The target is an SRPBCC family protein from Actinomycetota: MKQVQKHSTVEVEVDAVPEAVWAVVADVTRVGEWSHECRSVEWLAGADGAQGARPGARFRGRNRASIWTWSRTSEVLQADAPRTLVWRTLPTRLFPDSTEWRIELEPSGTGTRIRQSFHVVRAPWLLDRLYARLIPSHQDRDARLVEDLRRIGEVARSAVST

Our starting binder is a nanobody, numbered sequentially along its chain: EVQLVESGGGLVQAGGSLRLSCVASGITGPSITMAWYRQPPGNERDWVATILFGFALYADSVKGRFTVSRDNAKNTLYLQMNSLEPEDTATYYCWDEYYDIWGQGTLVTVSS

Predicted structure:
């Protein structure tokens, strides 16, 4: 019986310093440069300051996977530069599911170890079954998340060299 | 540019049927959620039906009479309206959740 993956953690080492990696991940409007699924993000009203991510800031992501497109609003729960970013997708009447995401950065040699984890906070059985069947990548995200983290590293290196 | 274009409206006698179409152009894939709304003359826009993946939800006033469906290969959302009543007279609008856009609407007039 197919269902969405409820939690996971992936890690990569990248050749960019933690501050450079942070500049990429904390600016959620850059998500389309690295995410396999999220195509674009906008900060929502009252949270569009030039300061970047902070607790309580909300953003709307527009996603594509399989043939489908959808959007979700998320809230930043923690933004401790340059180490920890936590956000949670907000449940709505139409999409009552919720997932918490975490990115953690640690210095590692001359670069950064990036750890990304998620756990599903709420998954109504109907949406769980529908997403698992109609968006198969949600059954096992690990390989795609590893590729996202590698791309984050590549983007962070490119920004420093320019 | 992403656009939604509704068609299929017109004048119909009470008890009749119409099928509305909403063609989406410029999209990269179907939105999980699309909906039909209607605005009766001089009134606010009211929700009619929503499609979520392939599942339909309806306002009580149209349940059993209207059917929403879609053809993803044609990027088209449909509203089959049966047993039409004069109170169904309105401009019908298509809405796409992903882009948060509306079509320009198609007028349905149901005469008694």
């Amino acid at each position: 019986m197919k269902q969405v993956q409820k939690h996971s953690t992936v890690e990569v080492e990248v050749d960019a310093v933690p501050e450079a990696v942070w500049a990429v991940v904390a600016d959620v409007t850059r998500v389309g440069e690295w995410s396999h699924e999220c195509r674009s993000v906008e900060w929502l009203a009252g949270a569009d300051g030039a300061q970047g991510a902070r607790p309580g800031a909300r953003f709307r992501g527009r996603n594509r996977a399989s043939i489908w497109t959808w959007s979700r609003t998320s809230e930043v729960l923690q933004a401790d530069a340059p180490r920890t970013l936590v956000w949670r997708t907000l449940p709505t009447r139409l999409f009552p599911d919720s997932t918490e995401w975490r990115i953690e950065l640690e210095p590692s040699g001359t670069g950064t170890r990036i750890r990304q984890s998620f756990h599903v906070v709420r998954a109504p059985w109907l949406l769980d079954r529908l997403y698992a069947r109609l968006i198969p990548s949600h059954q096992d995200r690990d390989a795609r998340l590893v590729e996202d983290l590698r791309r984050i590293g590549e983007v962070a290196r490119s920004a420093v060299s320019t | 540019e992403v656009q939604l274009v509704e068609s299929g409206g017109g004048l119909v006698q009470a008890g009749g049927s119409l099928r509305l179409s909403c063609v989406a152009s410029g999209i990269t894939g179907p939105s999980i959620t699309m909906a039909w709304y209607r605005q009766p003359p001089g009134n606010e826009r009211d929700w009619v039906a929503t499609i979520l993946f392939g599942f339909a939800l309806y306002a009580d006033s149209v349940k059993g009479r209207f059917t929403v469906s879609r053809d993803n290969a044609k990027n088209t959302l449909y509203l089959q309206m049966n047993s039409l009543e004069p109170e169904d007279t309105a401009t019908y609008y298509c809405w796409d959740e992903y882009y948060d856009i509306w079509g320009q609407g198609t007028l349905v007039t149901v005469s008694s």

The site has two kinds of surface. The target's strands present Trp68, Thr69, Trp70 and Ser71 near arginines 60, 62 and 64, while Leu94, Phe95 and the stretch from Leu126 to Ile135 offer hydrophobic side chains. The nanobody's CDR1 pairs backbone to backbone with Thr69, CDR2 meets the hydrophobic patch, and CDR3 reaches toward the arginines.

Every structure and outcome here comes from a computational model of the interface, with nothing measured.

## Round 1: position 97

With glutamate 97 to glutamine in CDR3, the binder is predicted to hold the target more strongly than the starting design does. Glu97 hydrogen-bonds to the target's Arg60 and Ser71. Gln97 leaves Arg60 and engages both the side chain and backbone of Ser71, probably helped by an amide that can donate as well as accept. This becomes our working design.

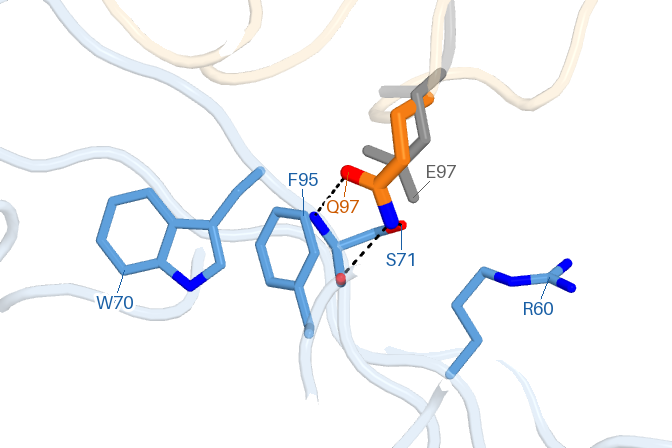
Glutamate 97 to glutamine, with the old side chain gray, the new one orange, and the target's Arg60, Trp70, Ser71 and Phe95 blue. The close-ups each come from a single predicted structure, whose polar contacts are dashed; the discussion ignores those that don't recur across predictions.

## Round 2: positions 31 and 53

As I read the prediction, serine 31 to threonine with phenylalanine 53 to arginine is a large loss for binding. The model cannot place this binder reliably. Ser31 only grazes the target, but Phe53 sits among its Trp68, Leu130, Leu134 and Ile135. I suspect the charge in that greasy patch, though the replacements come together.

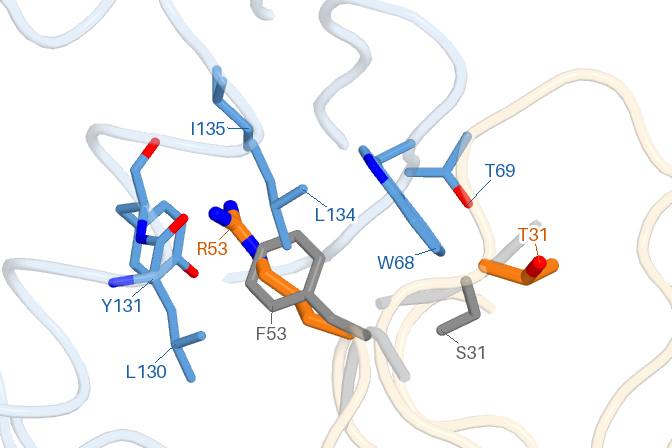
Phenylalanine 53 to arginine and serine 31 to threonine, laid onto the earlier pose near the target's Trp68, Thr69, Leu130 and Leu134.

## Round 3: positions 32 and 98

The computed outcome of isoleucine 32 to valine with tyrosine 98 to asparagine is essentially no change. Val32 keeps the target's Trp68, Trp70 and Phe95 but falls short of Tyr131. Asn98 gives up Arg62 and Asn63 for hydrogen bonds to Thr69 and Ser71. The trades may cancel, and we keep the working design.

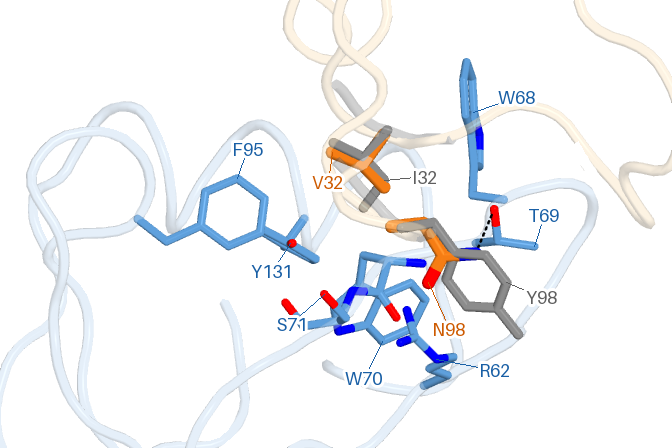
Tyrosine 98 to asparagine and isoleucine 32 to valine, with the target's Arg62, Thr69, Ser71 and Tyr131.

## Round 4: positions 30 and 54

Carrying proline 30 to valine and glycine 54 to phenylalanine, the binder forms a stronger predicted interaction than the working design. Unlike proline, valine has a backbone NH, and Val30 adds backbone pairing with the target's Ile67. Phe54 reaches Trp68, where glycine made no lasting contact. Either could outweigh the hydrogen bonds lost at the binder's Thr28 and Gly29. Both go forward.

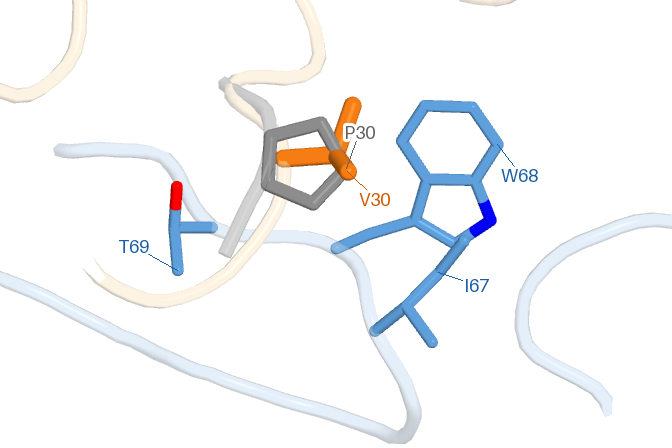
Proline 30 to valine, beside the target's Ile67, Trp68 and Thr69.

## Round 5: position 98

To my eye, tyrosine 98 to phenylalanine is a non-event for predicted binding. The ring still lies against the target's Arg62, Thr69 and Trp70, and the backbone still bonds to Arg62. The hydroxyl appears dispensable, but Tyr98 stays.

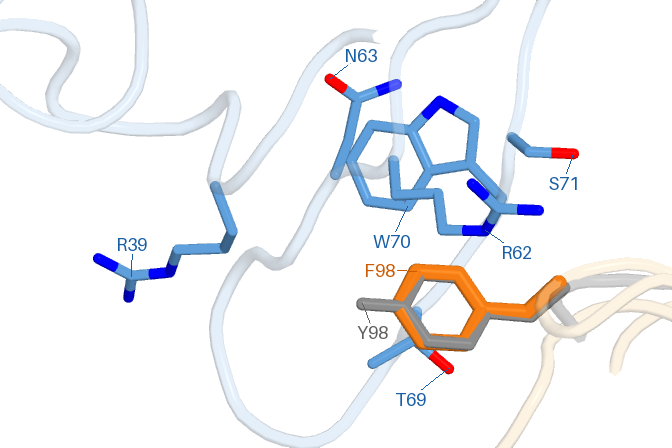
Tyrosine 98 to phenylalanine, with the target's Arg62, Thr69 and Trp70.

## Round 6: position 52

The modelled result of leucine 52 to proline is poorer engagement. Leu52 rests against the target's Leu127, while proline finds no stable partner, and the binder's Ile32 also loses Tyr131. Proline's short ring and constrained backbone may unsettle CDR2, so we keep leucine.

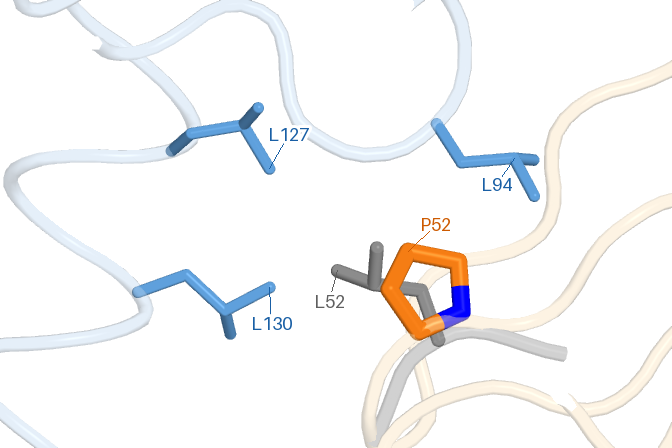
Leucine 52 to proline, near the target's Leu94, Leu127 and Leu130.

## Round 7: position 50

With threonine 50 to isoleucine, the predicted interaction matches that of the working design. Both side chains touch the target's Leu94. The extra hydrophobicity finds no new partner, and Thr50 remains.

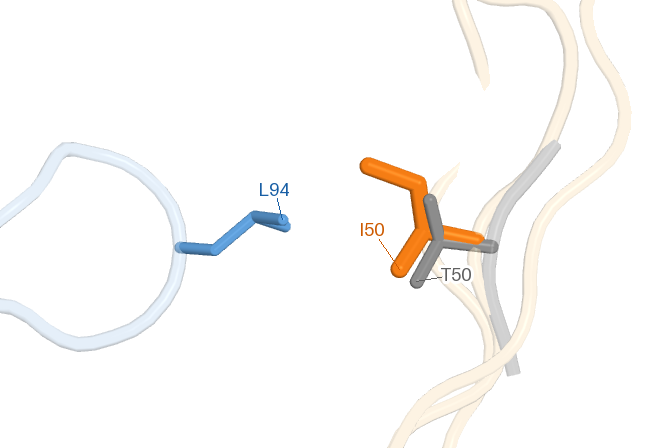
Threonine 50 to isoleucine, next to the target's Leu94.

## Round 8: positions 52 and 54

The way I see it, leucine 52 to proline with phenylalanine 54 to valine is a heavy loss for predicted binding. Pro52 again abandons the target's Leu127. Val54 trades Trp68 for Leu130 and Leu134, and the binder's Phe53 slips off Leu130. Proline alone costs less, which suggests the ring at 54 matters, at least alongside Pro52.

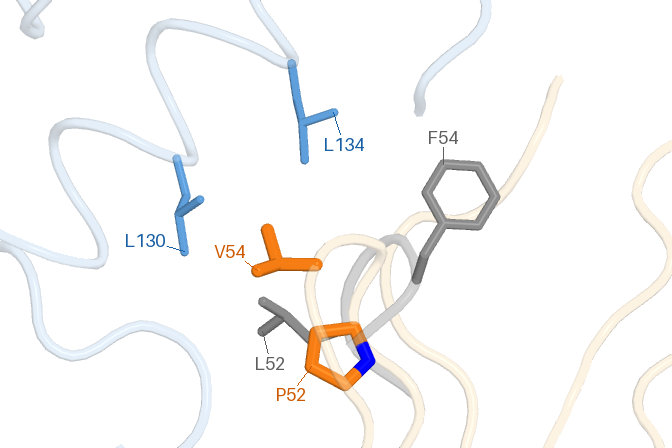
Phenylalanine 54 to valine and leucine 52 to proline, with the old binder laid onto the new pose beside the target's Leu130 and Leu134.

## Round 9: positions 55 and 98

For phenylalanine 55 to tyrosine with tyrosine 98 to leucine, the computed outcome is a loss. Phe55 touches the target's Leu126, but Tyr55 does not, perhaps because a hydroxyl suits that surface poorly. Leu98 keeps its predecessor's neighbors while its backbone bond moves from Arg62 to Ser71. We cannot divide the blame, and neither is kept.

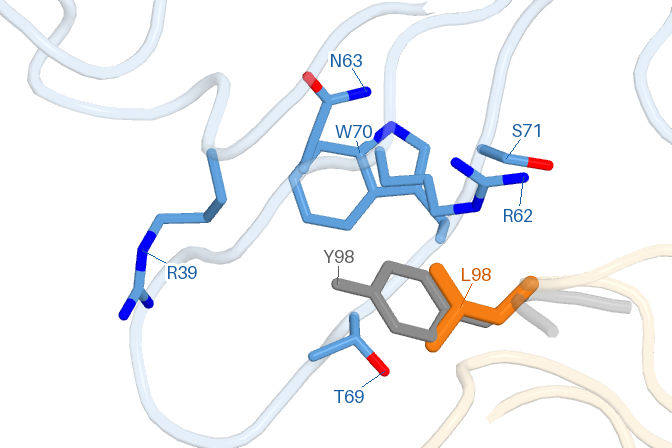
Tyrosine 98 to leucine, with the target's Arg62, Thr69, Trp70 and Ser71.

## Round 10: positions 33 and 55

Carrying threonine 33 to valine and phenylalanine 55 to leucine, the binder is expected to grip more tightly. Val33 keeps contact with the target's Phe95, offering a methyl in place of a hydroxyl. Leu55 reaches Leu130 as well as Leu126. Both plausibly suit these nonpolar partners. The binder's Thr28 regains Arg64, although Asp100 loses its salt bridge to Arg60. The pair joins the working design.

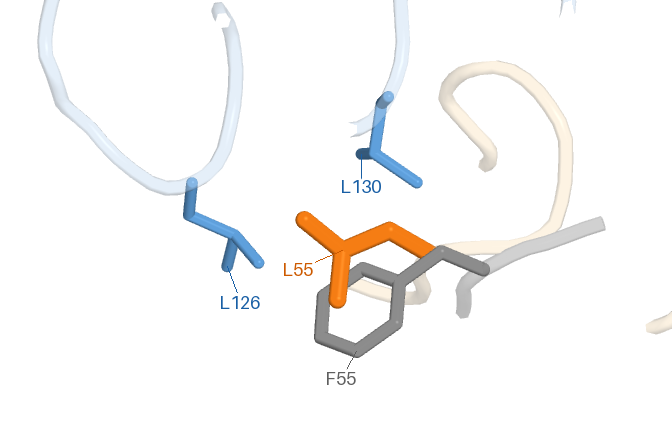
Phenylalanine 55 to leucine, against the target's Leu126 and Leu130.

## Round 11: positions 33 and 99

I read valine 33 to isoleucine with tyrosine 99 to leucine as neutral for predicted binding. Ile33 extends from the target's Phe95 to Leu94, while either residue at 99 merely brushes Arg62. The added contact brings no evident benefit, so we leave both behind.

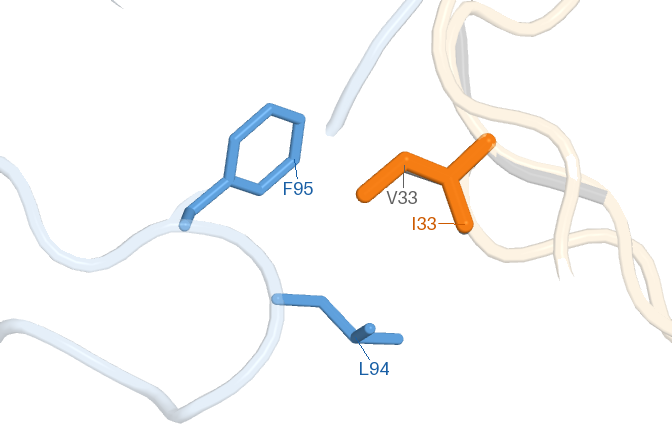
Valine 33 to isoleucine, with the target's Leu94 and Phe95.

## Round 12: position 32

The modelled outcome of isoleucine 32 to tyrosine is a large loss. Yet Tyr32 keeps its backbone pairing and aromatic neighbors, and adds the target's Tyr131 and Ile135. The contacts don't explain this. Since valine was tolerated, I would guess that a bulky, polar-tipped ring fits this pocket badly.

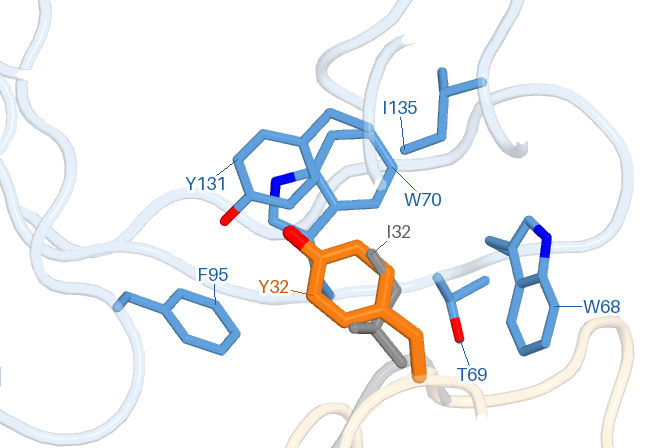
Isoleucine 32 to tyrosine, among the target's Trp68, Trp70, Phe95, Tyr131 and Ile135.

## Round 13: positions 28 and 31

With threonine 28 to glutamate and serine 31 to isoleucine, the binder's predicted hold is about the same as before. Glu28 forms salt bridges with the target's Arg39 and Arg64, while Ile31 loses the backbone hydrogen bond to Thr69. These may offset each other, or exposed salt bridges may be worth little. The working design stands.

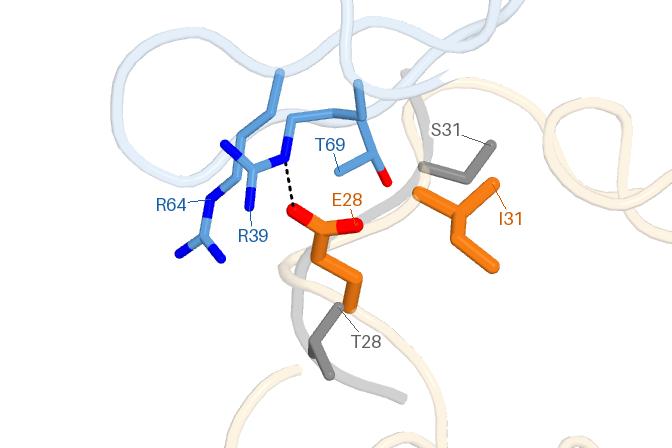
Threonine 28 to glutamate and serine 31 to isoleucine, with the target's Arg39, Arg64 and Thr69.

## Round 14: positions 52 and 98

On my reading, leucine 52 to tyrosine with tyrosine 98 to glutamine is a setback for predicted binding. Tyr52 leaves the target's Leu127 for Leu94, Phe95 and Leu130, and hydrogen-bonds to Tyr131. Gln98 gains polar contacts but loses the backbone bond to Arg62. The binder's Leu55 also loses Leu130. As with proline, leaving Leu127 may be costly, though neither replacement is isolated.

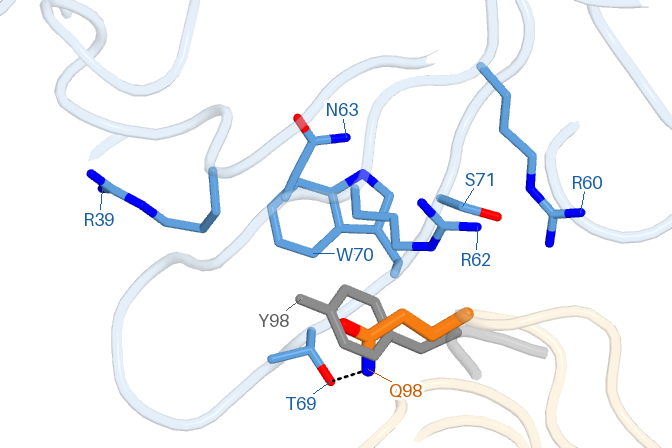
Tyrosine 98 to glutamine, with the target's Arg60, Arg62, Thr69, Trp70 and Ser71.

## Round 15: positions 30 and 50

Valine 30 to glutamine with threonine 50 to tryptophan leaves computed engagement unchanged. Gln30 preserves the pairing with the target's Ile67 and Thr69, suggesting that this position works mainly through its backbone. Trp50 leans against Arg93 and Leu94 without apparent reward. Neither goes forward.

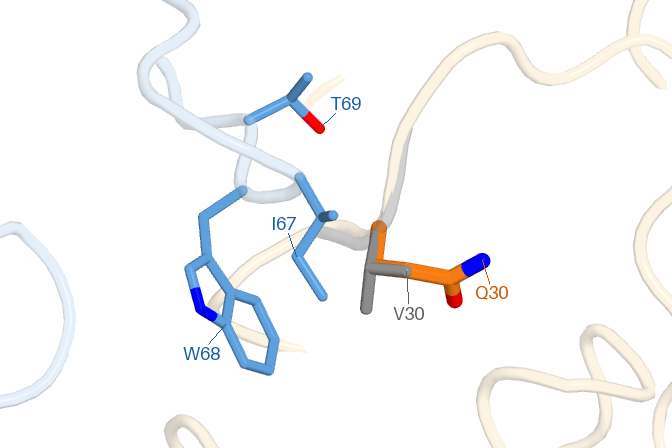
Valine 30 to glutamine, beside the target's Ile67, Trp68 and Thr69.

## Round 16: positions 29 and 53

Carrying glycine 29 to histidine and phenylalanine 53 to tyrosine, the binder forms a far weaker predicted interaction. His29 settles against the target's Arg64, Ile67 and Thr69, while the neighboring Thr28 loses its bond to Arg64. Tyr53 loses Ile135. Polarity at 53 may again be the trouble, but losing glycine's flexibility could also contribute.

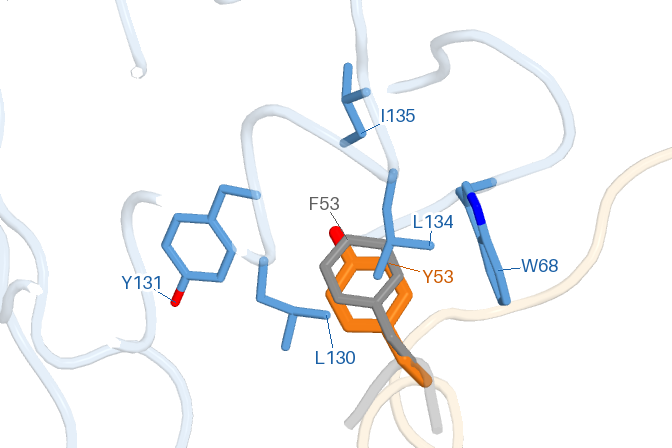
Phenylalanine 53 to tyrosine, among the target's Trp68, Leu130, Tyr131, Leu134 and Ile135.

## What this target wants

The best design is the one from round 10: EVQLVESGGGLVQAGGSLRLSCVASGITGVSIVMAWYRQPPGNERDWVATILFFLALYADSVKGRFTVSRDNAKNTLYLQMNSLEPEDTATYYCWDQYYDIWGQGTLVTVSS

It carries Val30, Val33, Phe54, Leu55 and Gln97, and its confidently modelled interface is predicted to be far better than the starting one.

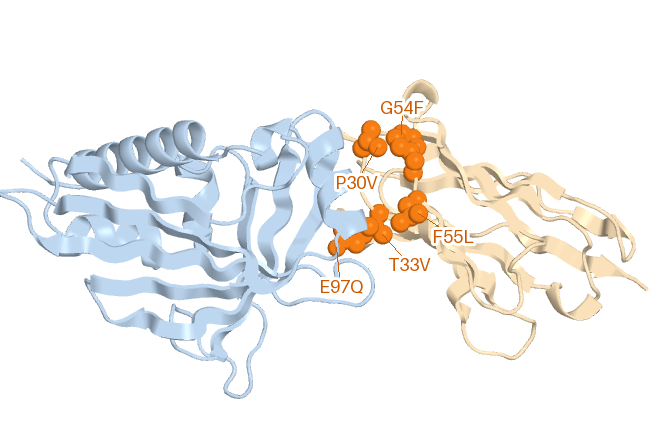
The final complex, with the target pale blue, the binder pale orange, and side chains that differ from the start as orange spheres.

The predictions favor a CDR1 that pairs its backbone with the target's Ile67 and Thr69, with a free NH at binder position 30 and modest aliphatic side chains at 32 and 33. In CDR2, they favor nonpolar residues: Leu52 and Leu55 against the target's helical leucines, Phe53 in the patch between Trp68 and Ile135, and Phe54 against Trp68. In CDR3, they favor glutamine at 97 for the target's Ser71, while 98 accepts either tyrosine or phenylalanine.

They argue against tyrosine at 32 and proline at 52 and, from paired replacements only, against polar groups at 53 and 55 or a smaller residue at 54. Extra bulk at 50 and added salt bridges to the arginines bring no clear predicted gain, so fit appears to matter more here than simply adding contacts.